# A nanobody against a bacterial PilZ domain protein

A tyrosine on one strand of the target, a bacterial PilZ domain-containing protein, touches all three CDR loops of the starting nanobody. The structures and binding effects described here come from computation, and none is an experimental measurement.

Target sequence: MRNITFSSAGIQNHRRDRRLSMLRLNLEADGIEYNSCDWGLGGIRVEGLIPDRKLDESLPIKGSGVRKEQYLFIEVMATIVRINEAEAETALRFDDLTAEDLDTLEALITGRRITA

Starting nanobody: DVQLVESGGGLVQAGGSLRVSCAASGRTSSIPITGWFRQAPGKEREFVAAISWIGSHPYYADSVKGRFTISRDSAKNTVYLQMNSLKPEDTAVYYCAALPPRRVVILSSSDEYNYWGQGTQVTVSS

A model of the two together, with the target as the first chain:
Amino acid sequence: MRNITFSSAGIQNHRRDRRLSMLRLNLEADGIEYNSCDWGLGGIRVEGLIPDRKLDESLPIKGSGVRKEQYLFIEVMATIVRINEAEAETALRFDDLTAEDLDTLEALITGRRITA
Amino acid sequence: DVQLVESGGGLVQAGGSLRVSCAASGRTSSIPITGWFRQAPGKEREFVAAISWIGSHPYYADSVKGRFTISRDSAKNTVYLQMNSLKPEDTAVYYCAALPPRRVVILSSSDEYNYWGQGTQVTVSS
Repeated sequence: MRNITFSSAGIQNHRRDRRLSMLRLNLEADGIEYNSCDWGLGGIRVEGLIPDRKLDESLPIKGSGVRKEQYLFIEVMATIVRINEAEAETALRFDDLTAEDLDTLEALITGRRITA
Repeated sequence: DVQLVESGGGLVQAGGSLRVSCAASGRTSSIPITGWFRQAPGKEREFVAAISWIGSHPYYADSVKGRFTISRDSAKNTVYLQMNSLKPEDTAVYYCAALPPRRVVILSSSDEYNYWGQGTQVTVSS
């Protein structure tokens, strides 16, 4: 598995996997849907600003993606770590991923089939 | 508590195009995935395409990839299947289906889907 880094979360980001930047992880926050710019096991950068939310705020989010024939879904807490108003982008760090959440994200990245 | 109604089926010549629609009503916020299946006479129902409610990320069966396009109009709670370059083997009843949120769903498995429409006939003549 290639190393996965997203670019904006205060996490050192010296390398980015283009294939993961093309894999879409759809995010819903406060009932509003956002497309990923990039994402990895540590977090996600999305197109758009999240209304009424501020830097360092933790909020519940829903993430979903489709890889091959699998639809994968997680619900986790995430912390806003960067707001880029000029480009209308928000970066979030995933908080306290469970082993199950991590397995789900890894399966989306690798295309591995999860058995229910 | 969710109803799905297909429309747009009909007769079309091979090589032609047709768009079928799936209108959803009821508690549509509870169905994050909408799929299309089809069944020809004497054959098992087969997966065609699916699209997720969160984002518009489509997934296609290999037999239709590059020819069919699935899309969504959230304002109308409607999912479309645009079928181009139609072949006689595409002749089938096309069913719309939907399912509630789950951590892992196998999109191509008809057993995963909880809600089904009545179907619309698509006939492709040579």

Numbering runs sequentially along each chain, without an antibody scheme. The central tyrosine is target Tyr71. The binder's CDR3 pairs backbone to backbone with target Glu69, Tyr71 and Phe73, while CDR2 lies near target Val66. Each round modifies the baseline, meaning the best design so far.

## CDR3 near target Phe73

In round 1, the predicted affinity for Arg102 to Phe is compromised. Both side chains only graze target Tyr71 and Phe73, so the new ring finds no real stacking partner. Binder Ile54 gains a backbone hydrogen bond to target Ser64, and the contacts do not explain the decline.

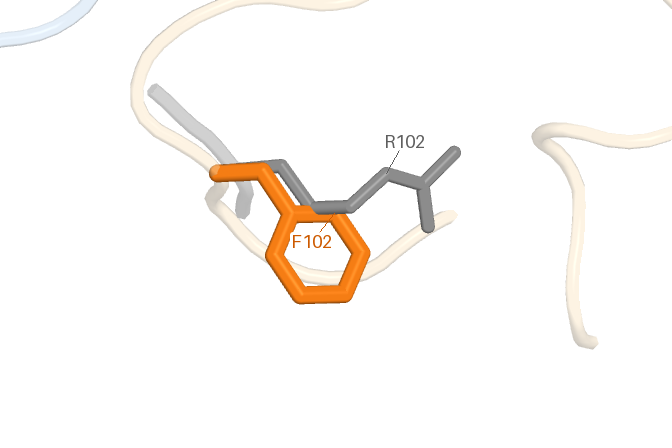
Arg102 to Phe, with the old side chain gray and the new one orange; target residues, blue in close-ups, are too distant to be drawn here. In every panel, a dashed line is a polar contact in that particular model; the text counts only contacts that most of the models share.

Carrying Arg102 to Trp in round 2, the binder is predicted to bind far worse than the baseline. The model cannot place it with confidence, so the new contacts are unknown. Both aromatic results suggest that this peripheral position suits a flexible, polar side chain, and Arg102 stays.

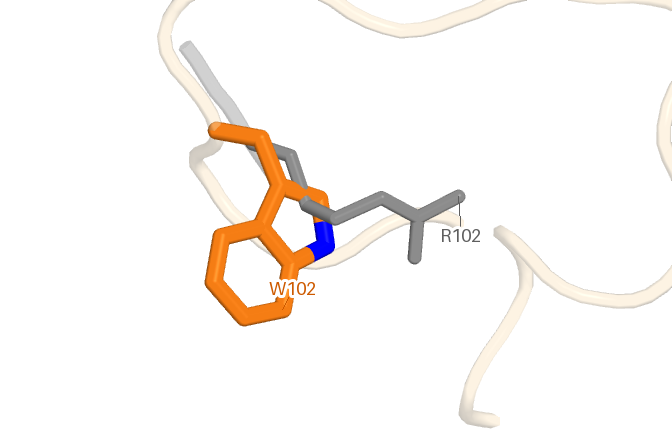
Arg102 to Trp, with no target residue near enough to be drawn.

## CDR2 around target Val66

Round 3, Gly55 to Gln: predicted binding deteriorates versus the baseline. The glycine backbone hydrogen-bonds to target Glu33, whereas glutamine rests on target Gly65 and bonds to the Val66 backbone. Binder Arg103 and Val104 add contacts, but binder His57 and Leu107 both lose target Val66. A side chain here may crowd its neighbors off that hydrophobic spot.

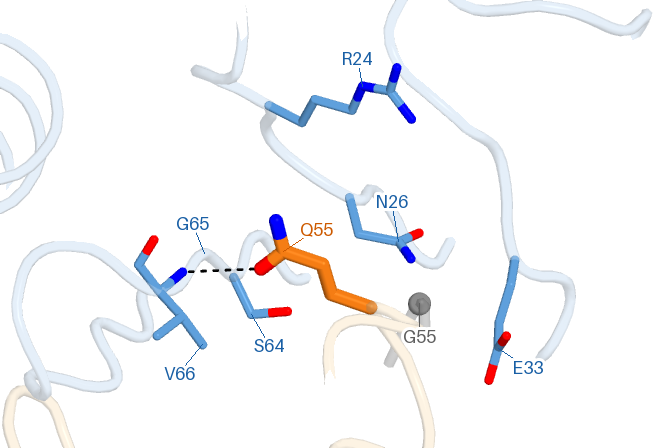
Gly55 to Gln, shown with target Glu33, Gly65 and Val66.

Round 4 combines Ser56 to Asn with His57 to Tyr, and computationally the binder compares favorably with the baseline. Position 56 only brushes target Arg24, before and after. His57 rests on target Val66 alone, while the longer tyrosine covers Arg24, Asn26, Ser64, Gly65 and Val66 and hydrogen-bonds to the backbone of Arg24, Asn26 and Ser64. The contacts point toward the tyrosine, but the round cannot separate the two replacements. Both enter the baseline.

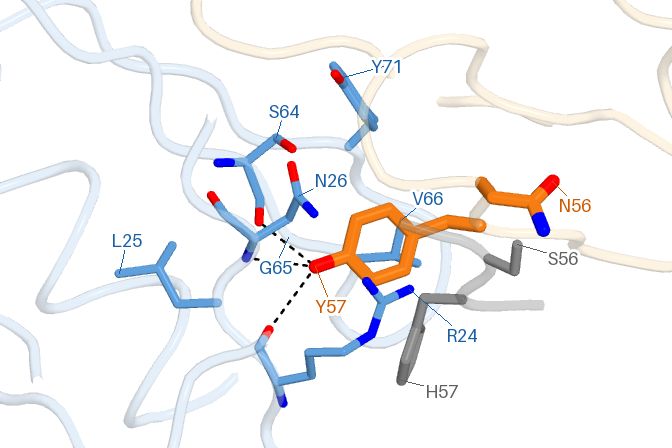
Ser56 to Asn and His57 to Tyr, shown with target Arg24, Asn26, Ser64, Gly65 and Val66.

## CDR3 along the target strand and helix

In round 5, Arg103 to Tyr yields a binder expected to grip the target far less firmly than the baseline. Binder Arg103 pairs with the backbone of target Phe73 and reaches a target helix, forming a salt bridge with Glu100 and a hydrogen bond to Thr104. Tyrosine has no positive charge to offer this acidic patch, and no reliable binding geometry emerges.

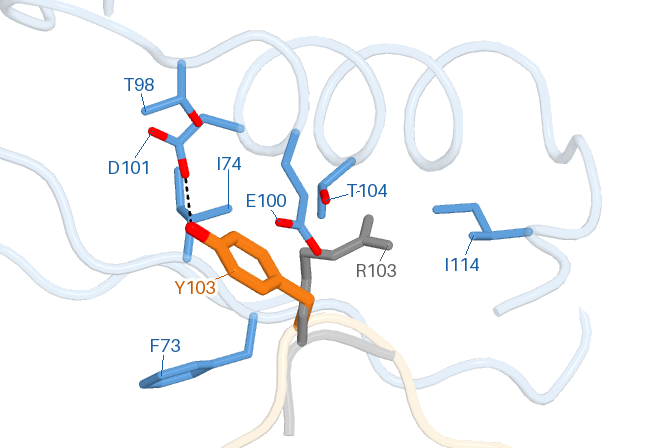
Arg103 to Tyr, shown with target Phe73, Glu100 and Thr104.

The predicted affinity for Ile106 to Tyr, in round 6, is compromised. Isoleucine lies against target Glu69 and Gln70. Tyrosine keeps both, adds target Arg113, and hydrogen-bonds to Gln70 and the Ile114 backbone. The longer contact list does not account for the result, though fitting a bulky ring here may carry a cost.

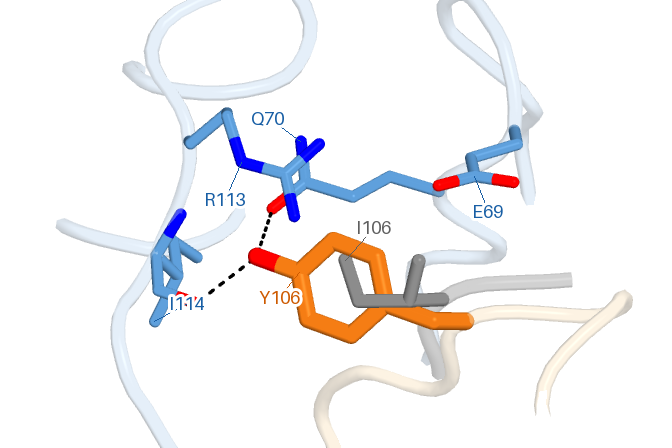
Ile106 to Tyr, shown with target Glu69, Gln70, Arg113 and Ile114.

Carrying both Arg103 to Tyr and Ser108 to Tyr in round 7, the binder is modelled to bind far worse than the baseline. The replacements remove the arginine's salt bridge and the serine that hydrogen-bonds to target Glu69, and the complex is again uncertain. Arg103 to Tyr causes a large drop alone, so little can be concluded about position 108.

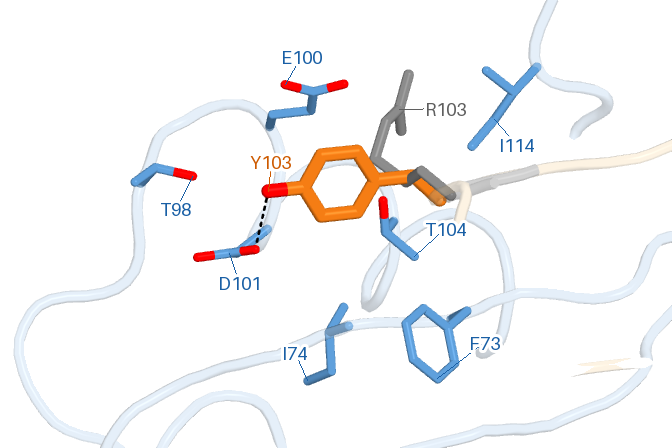
Arg103 to Tyr from the paired replacement, shown with target Phe73, Glu100 and Thr104.

Round 8, Val104 to Ile: computed binding deteriorates versus the baseline. Either side chain sits against target Leu72 and Ile114, so the contacts give no explanation. Valine may already fill this hydrophobic space, leaving no room for another carbon.

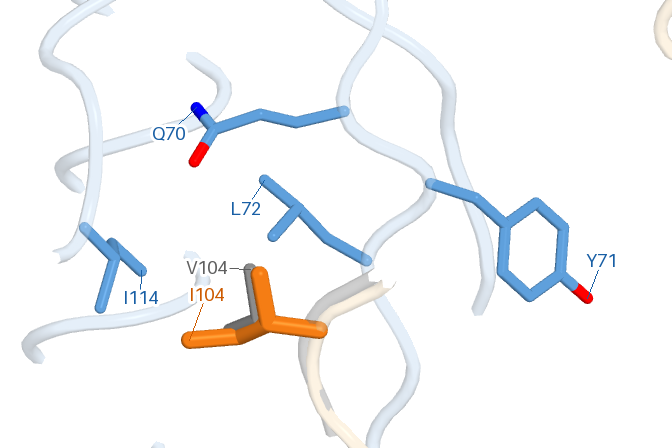
Val104 to Ile, shown with target Leu72 and Ile114.

Computationally, the round 9 binder, carrying Arg103 to Leu, compares very unfavorably with the baseline. Leucine can form neither the salt bridge to target Glu100 nor the hydrogen bond to target Thr104, and its placement is unresolved. With aromatic and aliphatic replacements both faring badly, arginine's charge and reach are probably what matter.

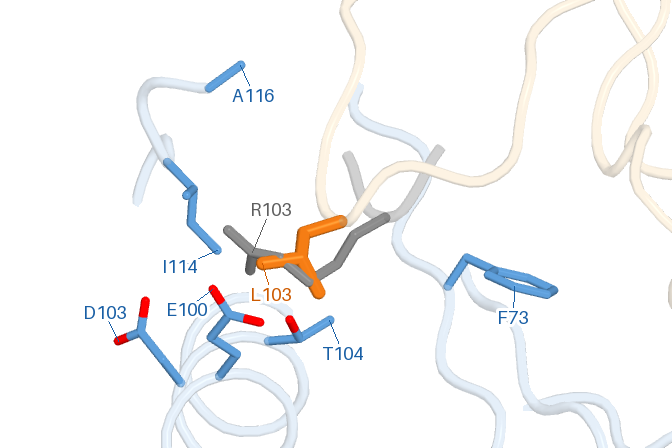
Arg103 to Leu, shown with target Phe73, Glu100, Asp103 and Thr104.

## CDR1 and CDR2 around target Glu69 and Tyr71

In round 10, Tyr59 to His yields a binder predicted to grip the target much less firmly than the baseline. Tyrosine lies against target Lys68 and Glu69, while histidine keeps only Glu69. Binder Gly55 and Tyr57 lose contacts with target Arg24, and binder Ile106 leaves Glu69. New links to target Ser64 and Glu33 do not compensate. The smaller ring may let CDR2 settle differently.

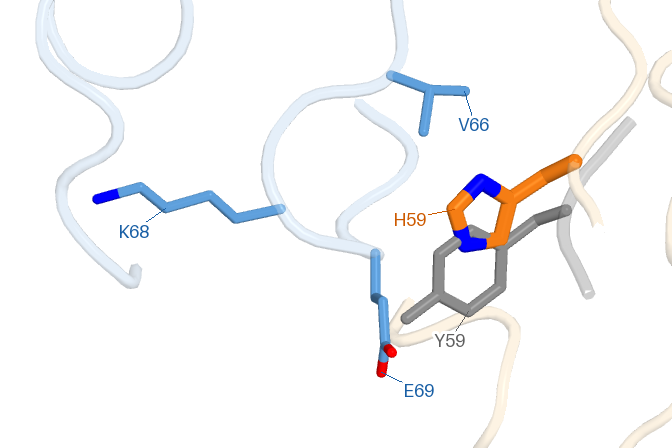
Tyr59 to His, shown with target Val66, Lys68 and Glu69.

For Pro32 to Ile, in round 11, the predicted affinity is improved. This CDR1 proline makes no lasting contact, whereas isoleucine settles against target Tyr71 and Phe73. Binder Ile54 also gains a backbone hydrogen bond to target Ser64. Covering the aromatic pair with a branched hydrophobic side chain is the likely benefit, and Ile32 joins the baseline.

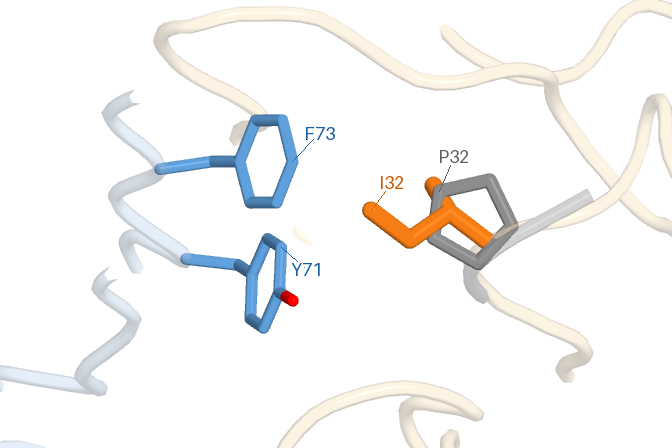
Pro32 to Ile, shown with target Tyr71 and Phe73.

Carrying Tyr59 to Asp in round 12, the binder is expected to bind worse than the baseline. Aspartate gives up target Lys68 and Glu69 and finds no stable partner. Despite added contacts at binder Arg103 and Val104, binder Leu107 loses target Val66 and its backbone pairing with Glu69. As with histidine, the smaller side chain seems to support this edge poorly, and its charge may also repel Glu69.

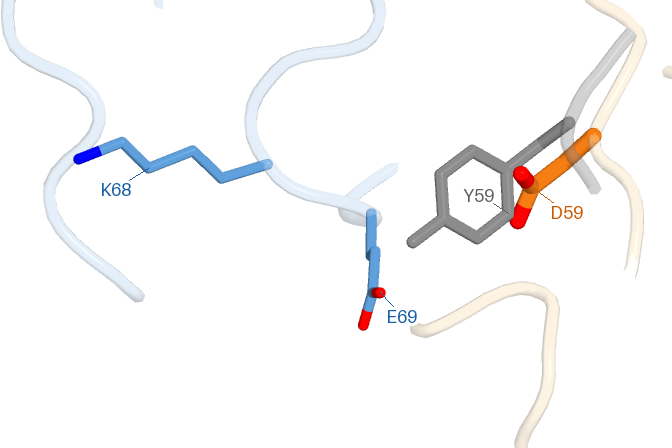
Tyr59 to Asp, shown with target Lys68 and Glu69.

Round 13, Tyr57 to Ile: modelled binding deteriorates versus the baseline. Isoleucine still touches target Asn26, Gly65 and Val66, but loses Arg24, Ser64, Tyr71 and all of the tyrosine's hydrogen bonds. Binder Ile32 also slips off target Phe73. Hydrophobic contact alone appears insufficient where the target offers backbone groups to a hydroxyl.

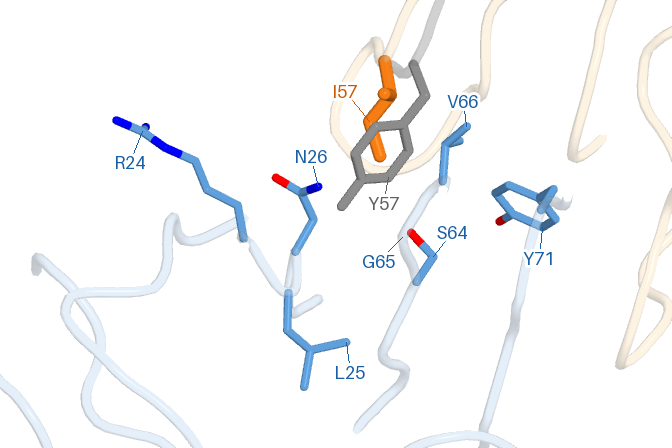
Tyr57 to Ile, shown with target Arg24, Asn26, Ser64, Val66 and Tyr71.

## CDR2 and CDR3 over target residues 64 to 71

Computationally, the round 14 binder, carrying Leu107 to Met, binds comparably to the baseline. Methionine preserves the contacts with target Val66, Glu69 and Tyr71, including the Glu69 backbone pairing. Binder Ile106 and Ser108 lose target Glu69 while binder Val104 gains Gln70, with no clear net effect. Leu107 stays.

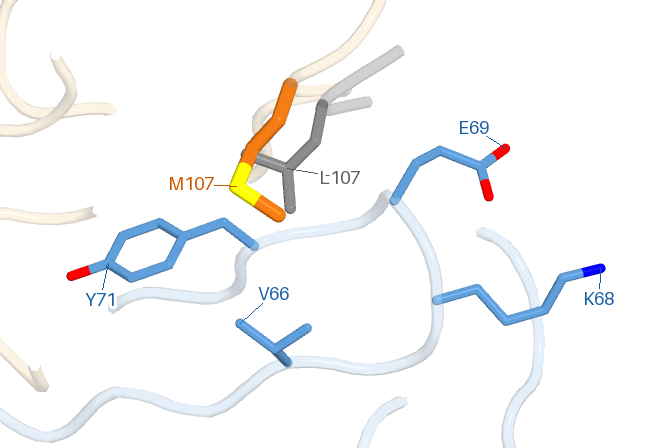
Leu107 to Met, shown with target Val66, Glu69 and Tyr71.

In round 15, Ser52 to Glu yields a binder predicted to grip the target far less firmly than the baseline. Glutamate keeps the serine's contact with target Tyr71 and adds hydrogen bonds to target Asn26 and Ser64. However, binder Ile54 and Gly55 lose backbone bonds to target Ser64, Tyr71 and Arg24. A long, charged side chain in this enclosed spot probably displaces the loop.

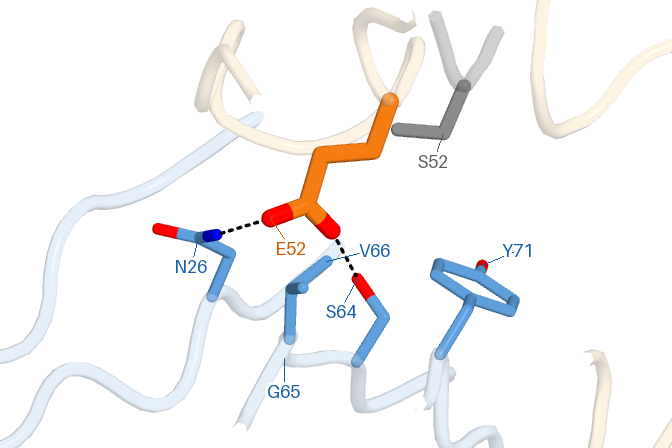
Ser52 to Glu, shown with target Asn26, Ser64 and Tyr71.

The predicted affinity for Ser52 to Ala, in round 16, is essentially unaltered. Alanine touches target Tyr71 as serine does, while binder Ile54 gains target Glu28 and binder Tyr59 loses Lys68. Small size seems to matter more here than the hydroxyl. The baseline keeps Ser52.

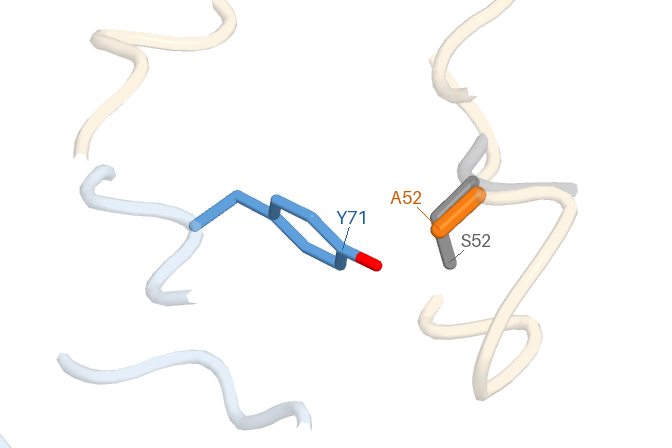
Ser52 to Ala, shown with target Tyr71.

Carrying Leu107 to Ile in round 17, the binder is modelled to bind much like the baseline. Isoleucine retains target Val66, Glu69, Tyr71 and the backbone pairing, and adds Gln70. The position appears to accept several medium-sized hydrophobic side chains, and leucine remains.

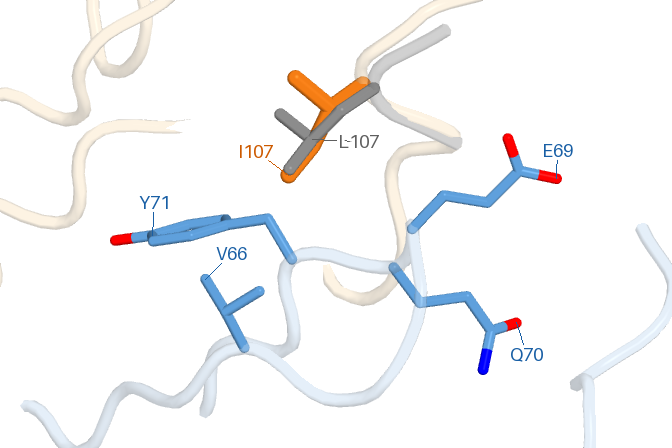
Leu107 to Ile, shown with target Val66, Glu69, Gln70 and Tyr71.

Round 18, Ile106 to Asn: predicted binding improves over the baseline. Asparagine trades the isoleucine's packing against target Glu69 and Gln70 for hydrogen bonds to Gln70 and Arg113. Binder Tyr59 loses target Lys68. Since tyrosine also forms hydrogen bonds here yet fares worse, the advantage probably lies in a compact amide that fits among polar neighbors. Asn106 is kept.

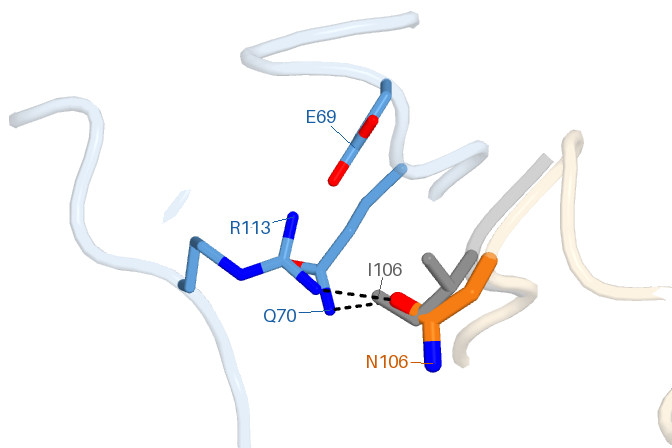
Ile106 to Asn, shown with target Glu69, Gln70 and Arg113.

## The complete interface

The best design carries Pro32 to Ile, Ser56 to Asn, His57 to Tyr and Ile106 to Asn. It is predicted to bind far better than the starting nanobody, with a confidently modelled interface. In this complex, binder Arg103 forms its salt bridge with target Asp103 while still touching Glu100, and framework Arg72 pairs with target Glu33.

Final sequence: DVQLVESGGGLVQAGGSLRVSCAASGRTSSIIITGWFRQAPGKEREFVAAISWIGNYPYYADSVKGRFTISRDSAKNTVYLQMNSLKPEDTAVYYCAALPPRRVVNLSSSDEYNYWGQGTQVTVSS

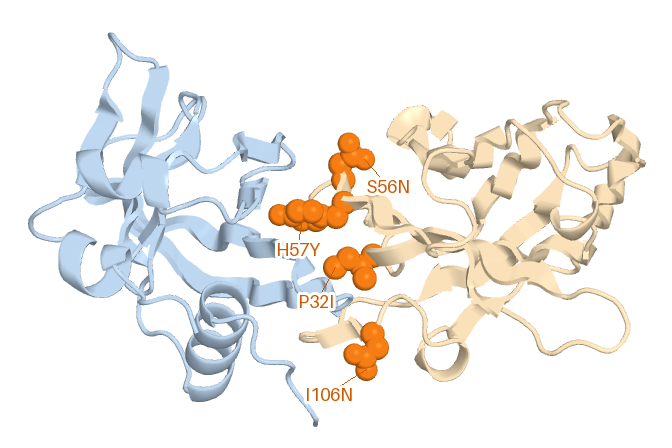
The final complex, with the target pale blue, the binder pale orange and the side chains that differ from the start as orange spheres.

## What the target wants from a binder

The predictions favor a CDR3 that pairs with the target backbone at Glu69, Tyr71 and Phe73, with arginine at binder position 103 reaching the acidic helix. Along that loop, they prefer valine at 104 against target Leu72 and Ile114, and a compact amide at 106 for target Gln70 and Arg113. Leucine, isoleucine and methionine serve about equally at 107.

In CDR1, they favor a hydrophobic side chain such as isoleucine at 32, covering target Tyr71 and Phe73. In CDR2, they favor serine or alanine at 52, glycine at 55, a hydrogen-bonding tyrosine at 57 and tyrosine at 59 beside target Glu69.

The predictions argue against replacing binder Arg103 with an uncharged side chain, placing aromatic rings at 102 or 106, adding bulk at 52, 55 or 104, and shrinking either of those CDR2 tyrosines. New contacts count for little when they come at the expense of the backbone hydrogen bonds that seat the loops.